# Shaping a minibinder for a SepF homolog

Our target is the cell division protein SepF homolog from Cyanophora paradoxa.

Target sequence: MTFDYTNSFYNYDQYNNKKFDIVVLKPLKEEEIEYYLMQSLDALRINKAVVFNFEHIDYPLAQRILDSLAGATYALGGDKTCIREKLYFFVPKTVKLQAPNNETPSFF

Starting binder: GGDSDYVEYDDDDPDELIIYIYDYDEDTGNEIPLVEIRVPRNDPNTVTVTQNPETAGLTDEEVRRRARQ

Predicted starting complex, target first:
């Protein structure tokens, strides 16, 4: 499919996605949370982004872990954004999030 | 868990890299589009994130009401 456009796109094959690595984490059980928290922090320390899905984790624990991960992310120089309920995107310090104008932050 | 196998890179566009993130529906075995990440090739350190199409157009209230039920 991508080869149909060889004249226009041959240079971008040399410029691939090696500069932006992503880890997707979705704990299925509450006892897995600490492991995935550590994996998230390890990923951010080596400049990988993290998509963290709390879908199977109830809010008391999910909120606690989210707060901990958010605080650690800021301490590492990174940032976060909420994509939807229980779905968060964390970026390392080397990445800048360009949000669509944060006009409605929950708290400033 | 711990696997992140559902990441697909689309480098067809000369202006940006698009990264598709999927969830895996364990009941049906289907892939669910979750997130789109756009990385401008002229500024690859600045990215944007959008919701998957399945939740696009839902209000935050609608999502929260479903979660409380």
């Amino acid at each position: 499919m991508t080869f149909d456009y060889t004249n226009s796109f041959y240079n971008y094959d040399q410029y691939n996605n090696k500069k932006f690595d992503i880890v997707v984490l979705k704990p299925l059980k509450e006892e897995e949370i600490e492991y995935y928290l550590m994996q998230s922090l390890d990923a951010l320390r080596i400049n990988k982004a993290v998509v963290f899905n709390f879908e199977h984790i109830d809010y008391p624990l999910a909120q606690r872990i989210l707060d901990s991960l958010a605080g650690a992310t800021y301490a590492l120089g990174g940032d976060k954004t909420c994509i939807r309920e229980k779905l968060y995107f964390f970026v390392p310090k080397t990445v800048k999030l360009q949000a669509p104008n944060n006009e409605t932050p929950s708290f400033f | 868990g711990g696997d992140s196998d559902y990441v697909e890179y689309d480098d067809d566009d000369p202006d940006e890299l698009i990264i598709y993130i999927y969830d895996y529906d364990e009941d049906t075995g289907n892939e669910i589009p979750l997130v789109e990440i756009r990385v401008p090739r002229n500024d690859p350190n600045t990215v944007t994130v959008t919701q998957n199409p399945e939740t696009a157009g839902l209000t935050d209230e609608e999502v929260r009401r479903r979660a409380r039920q």

Every structure and binding outcome here is a computational prediction, not a laboratory measurement.

## Strand 1 and its surroundings

We begin with three swaps in the binder: G1->Y + Y9->L + R64->H. G1 has no lasting contact, Y9 grazes target F20 and I22, and R64 grazes target E85. The predicted outcome is essentially no change, so the starting binder remains the parent, our best design so far. The model cannot place this variant reliably.

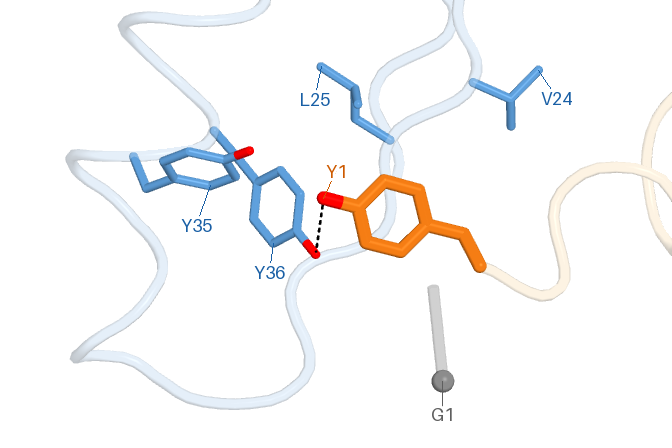
G1->Y with target V24, L25, Y35 and Y36, showing the old residue in gray, the new in orange and the target's in blue. Throughout, dashed lines are the polar contacts of just the one model drawn; a bond that most other predictions lack is treated as absent in the text.

Next comes D3->W + Y9->L + D11->M. Binder D3 has no regular partner, Y9 makes those light contacts, and D11 sits near the like charge of target D13. The prediction is a loss in affinity. Without a trustworthy pose, we cannot say why.

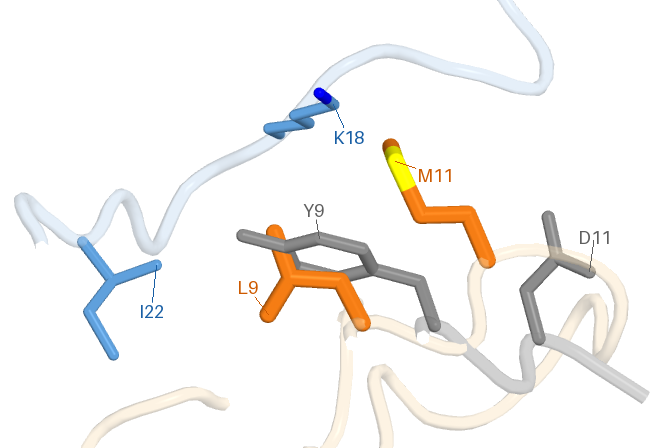
D11->M and Y9->L with target K18 and I22.

Now take G1->E + Y24->D + Q51->L. Binder G1 is free, Y24 skims target K26, and Q51 hydrogen-bonds to the backbone of target I83. These swaps make predicted binding weaker. Leucine's side chain cannot form that bond, but the placement is too uncertain to assign blame.

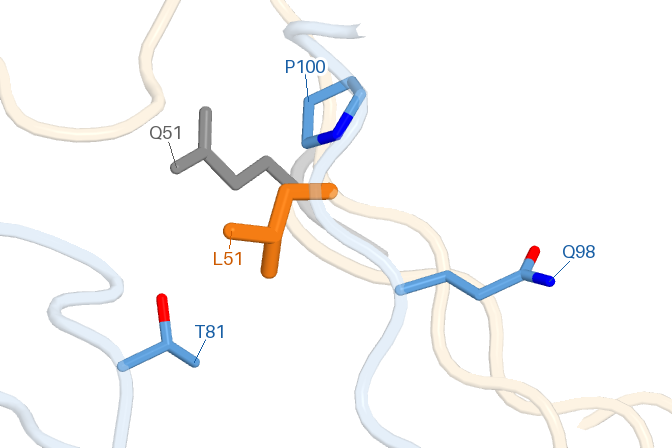
Q51->L with target T81, Q98 and P100.

## Around target I83 and R84

Consider L34->D, where the binder's strand 3 leucine rests against target L87. Computationally, this design binds better than the parent, and we carry it forward. D34 forms a salt bridge with target R84, a plausible source of the gain. The binder also shifts, bringing its V47 against target F89.

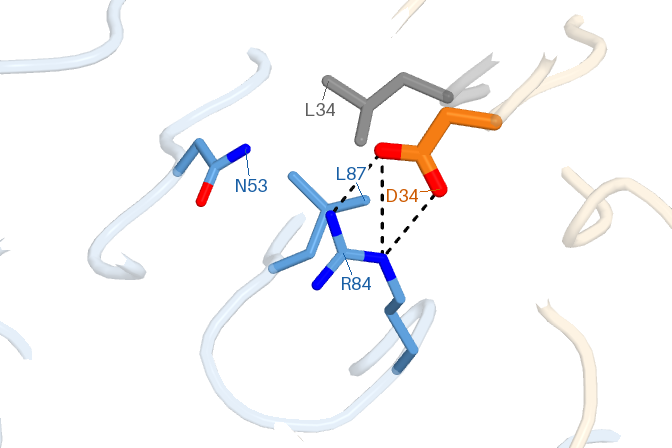
L34->D with target N53, R84 and L87.

On that parent, we add V7->I + L17->Q + Q51->H. The old residues lie against target V24, Y12 and R84, respectively. Predicted binding is greatly improved, and this becomes the parent. I7 and H51 keep the same partners, while binder Q17 and Y9 now hydrogen-bond to the backbone of target F20. Securing that backbone may help, though no single swap can claim the credit.

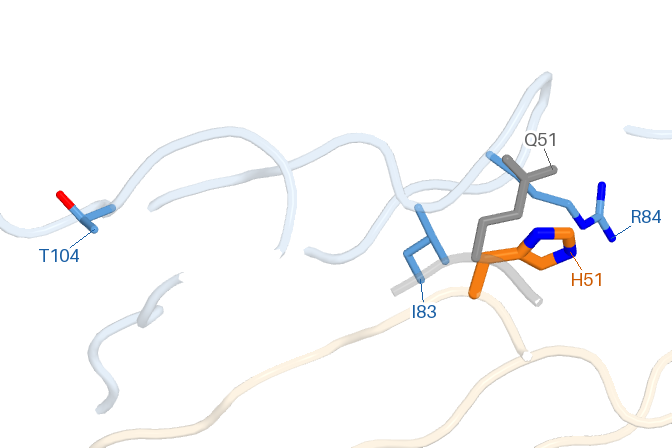
Q51->H with target I83, R84 and T104.

Then we have D34->L + V47->S + H51->L. Binder D34 and H51 both engage target R84. V47, on strand 4, nestles among target F20, F89 and V95, pairing its backbone with target K96 and Q98. What this design does to predicted binding is reduce it sharply. L34 meets target I83 and R84, but S47 and L51 make only glancing contacts. Small, polar serine probably cannot hold the hydrophobic patch, and its backbone pairing is gone.

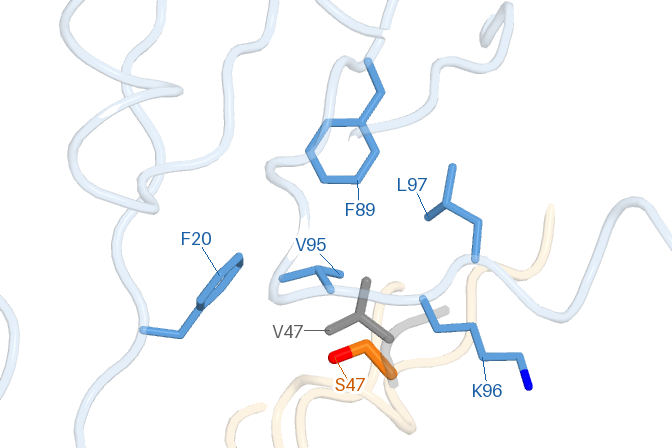
V47->S with target F20, F89, V95 and K96.

Our next change is Q17->E + D23->F + H51->Q. Binder Q17 bonds to the backbone of target F20, D23 on strand 2 forms salt bridges with target K26 and R84, and H51 leans on that arginine. The predicted outcome is a steep decline. E17 keeps its bond and Q51 still packs, but F23 hardly reaches the target, so the lost salt bridges are the likeliest cause.

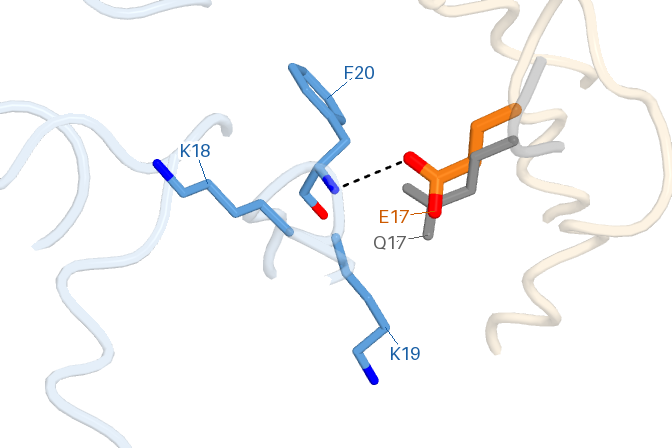
Q17->E with target K18, K19 and F20.

## Strand 4 and the binder's loops

Take D11->N + N45->Y + T48->L. In this parent, D11 has no stable partner, N45 pairs backbones with target K96, and T48 brushes target Q98, A99 and P100. The calculation gives a loss in affinity. All three gain contacts: N11 around target N7, Y45 with target K19, and L48 with target Q98 and P100. However, the binder shifts and its Y9 and Q17 release the backbone of target F20, which may outweigh those gains.

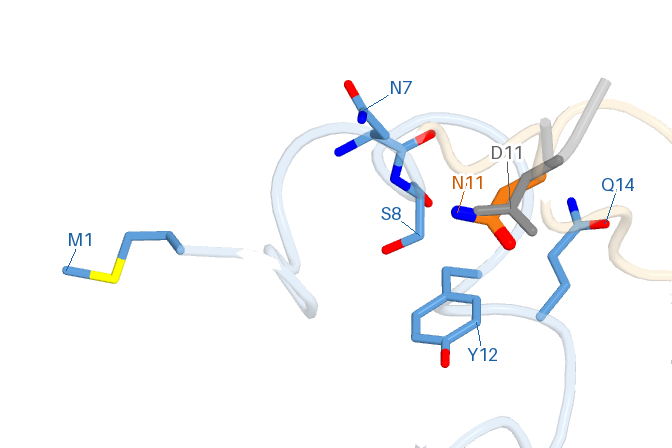
D11->N with target N7, S8 and Y12.

What about R41->H + V47->Y + V49->W? Binder R41, in a loop, skims target Y15 and N17, V47 occupies its hydrophobic patch, and V49 touches target I83 and F89. The swaps make modelled binding weaker. H41 has no lasting contact, while both aromatics find packing partners. Their bulk may disturb the fit, since the bonds to the backbone of target F20 disappear again.

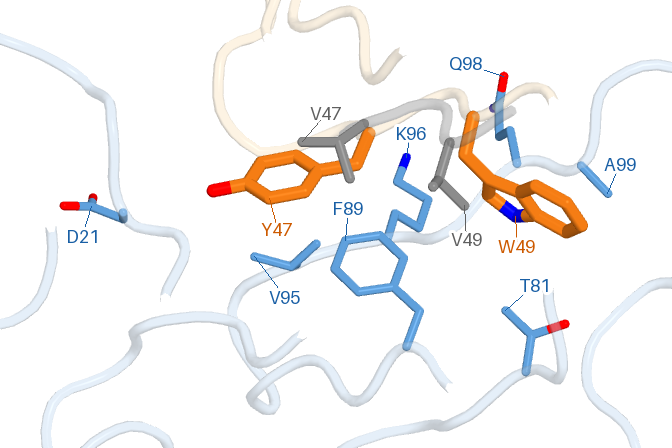
V47->Y and V49->W with target T81, F89, V95 and A99.

Now R41->L alone replaces that arginine at the edge of target Y15 and N17. Computationally, this binder compares very unfavorably with the parent. Yet L41 settles against target Y15, so the contacts do not explain the drop. Perhaps the positive charge matters to this very acidic binder.

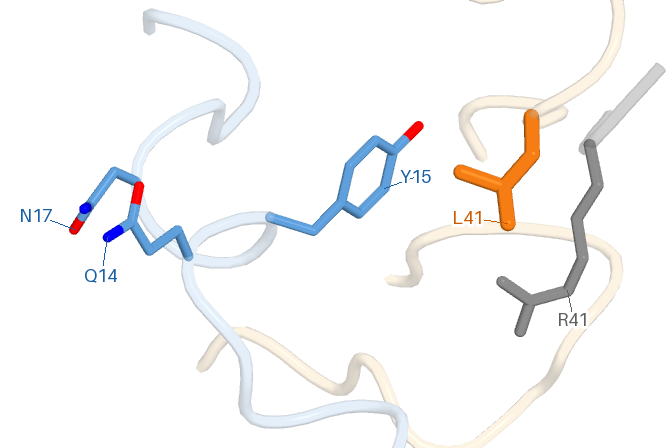
R41->L with target Q14, Y15 and N17.

## Across the binder's sheet

Here is V35->M + R41->L + H51->E. Binder V35 contacts target I83, R41 grazes target Y15 and N17, and H51 lies against target R84. Predicted binding is impaired. M35 reaches further, to target V51 and F89, but L41 has no regular partner and E51 moves to target I83. The salt bridge from binder D23 to target R84 breaks, as do the bonds to the backbone of target F20, and either could contribute.

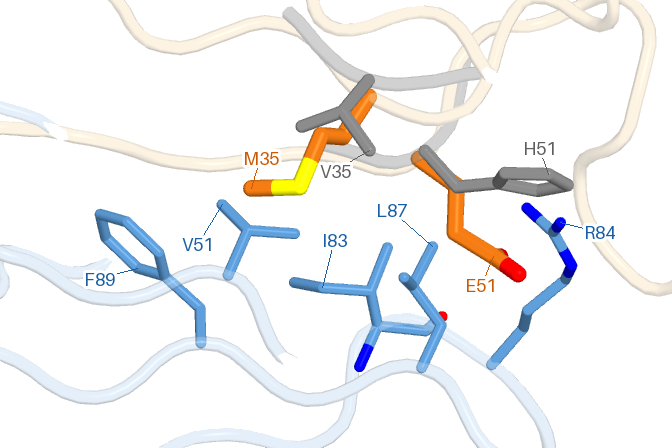
V35->M and H51->E with target V51, I83, R84 and F89.

We turn to I7->Y + D23->Y + Y24->A. Binder I7 sits on target V24, D23 bridges to target K26 and R84, and Y24 has a backbone hydrogen bond with that lysine. The expected effect on binding is to reduce it. Y7 adds target N7 and I22, Y23 hydrogen-bonds to target R84, and A24 loses touch. Again, an aromatic at 23 seems a poor substitute for the charge.

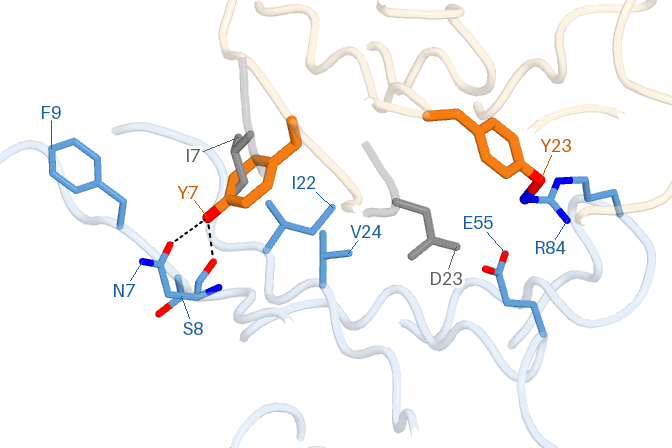
I7->Y and D23->Y with target N7, I22, V24 and R84.

Another change is E26->R + N45->M + V49->N. Binder E26 makes a salt bridge with target K26 and a hydrogen bond with target H56, N45 pairs with target K96, and V49 covers target I83 and F89. The predicted outcome is a large decline, with no dependable pose. Reversing a paired charge and putting an amide on a hydrophobic surface are both reasonable suspects.

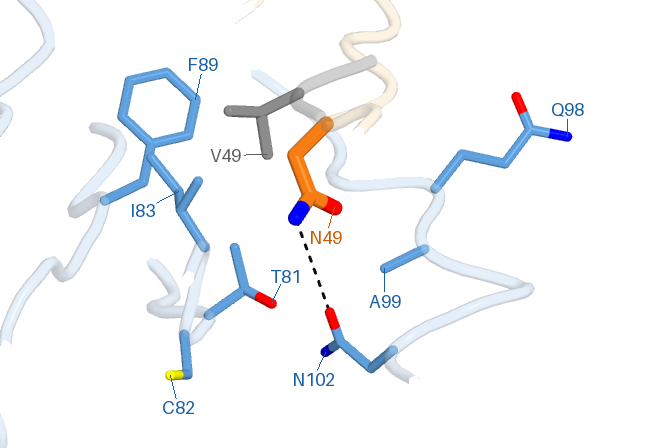
V49->N with target T81, I83, F89 and Q98.

## Helix 2 and strands 3 and 4

Consider D34->L + A56->D + D60->L. Binder D34 holds its salt bridge with target R84, while A56 in a loop and D60 in helix 2 have no lasting contacts. The prediction is a gain in affinity, and this becomes the parent. In a shifted pose, L34 lies against target I83 and R84, D56 just reaches that arginine, and L60 meets target E55 and R84. Packing along those long side chains may repay the lost bridge, though the swaps are not tested separately.

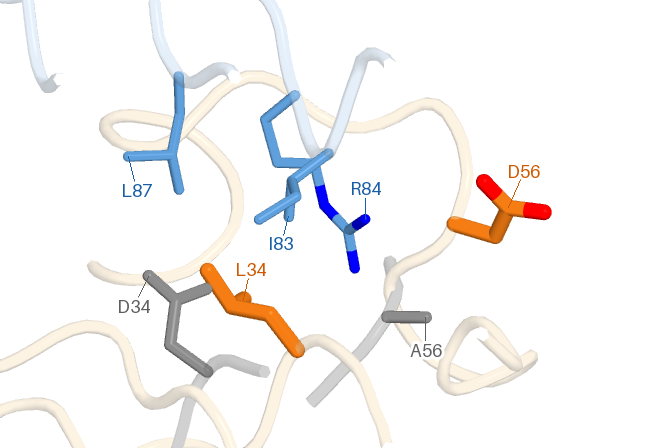
D34->L and A56->D with target I83, R84 and L87.

From there, we try V47->I + H51->L + T59->S. Binder V47 touches target F20 and V95, H51 rests on target I83 and hydrogen-bonds to target R84, and T59 grazes target E85. These swaps make predicted binding much weaker. I47 adds target F89 and L97, and S59 changes little, but L51 is nearly detached. Losing histidine's grip is a likely cause, although the larger I47 could also be nudging the binder aside.

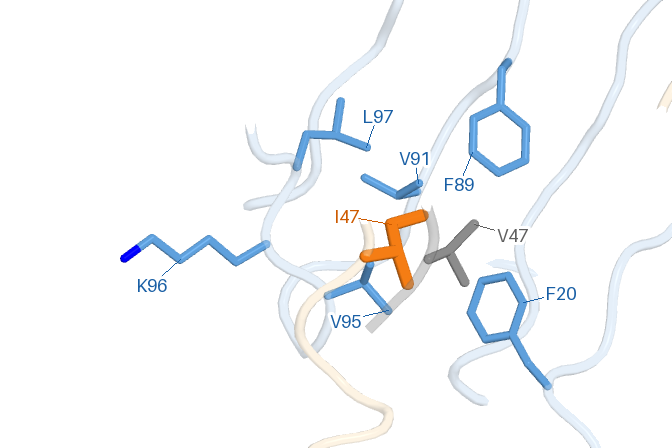
V47->I with target F20, F89, V95 and L97.

Now take R38->Y + V39->I + V47->H. Binder R38 lies on target P105 and bonds to its backbone, while V39 and V47 both touch target F20. Computationally, this design probably binds less well than the parent, which we keep. I39 and H47 preserve the old contacts. Y38 retains the packing but loses the hydrogen bond, which might account for a decline.

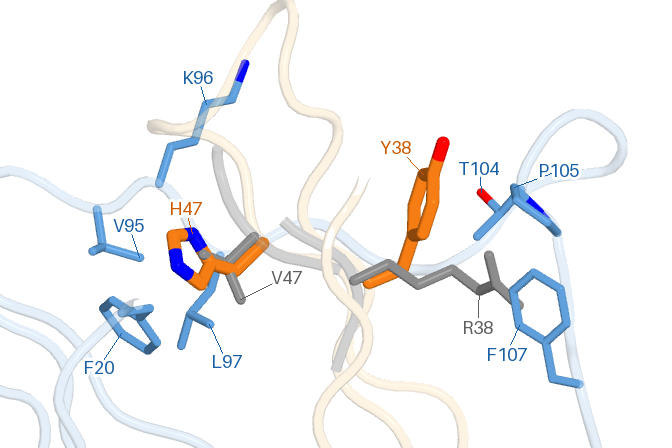
V47->H and R38->Y with target F20, V95, K96 and P105.

## The whole interface

Our best design overall carries V7->I + L17->Q + Q51->H + A56->D + D60->L, with position 34 back at leucine. It is predicted to bind far better than the start, through a confidently modelled interface.

Final binder: GGDSDYIEYDDDDPDEQIIYIYDYDEDTGNEIPLVEIRVPRNDPNTVTVTHNPETDGLTLEEVRRRARQ

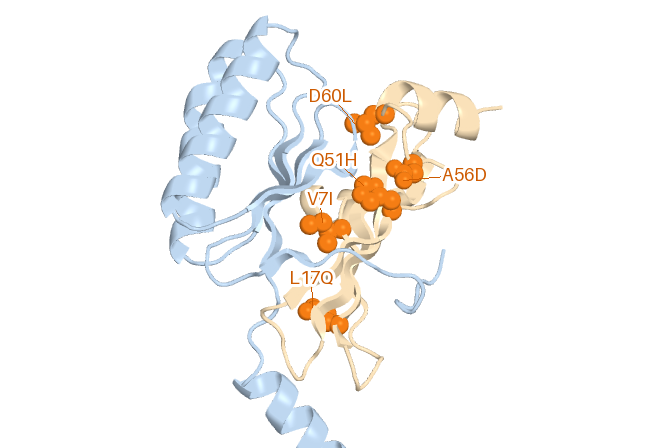
The final complex, with the target pale blue, the binder pale orange and side chains that differ from the start as orange spheres.

So what does this target want? The predictions favor compact hydrophobic side chains across the binder's sheet. I7 and I19 cover target F20, I22 and V24, while V35, I37, V39, V47 and V49 cover target F20, I83, F89 and V95. Binder N45 and V47 pair backbones with the target strand at K96 and Q98, and binder E36 and R38 hydrogen-bond to the target's tail.

Around target R84, they favor mixed chemistry: leucines at binder positions 34 and 60, and a histidine at 51 that both packs and hydrogen-bonds.

They disfavor leucine in place of binder R41, the one loss traced to a single swap. More tentatively, they argue against aromatics at binder position 23, arginine at 26, leucine at 51, and polar or bulkier replacements for V47 and V49. Extra contacts often fail to improve predicted binding when existing hydrogen bonds and salt bridges are lost along the way.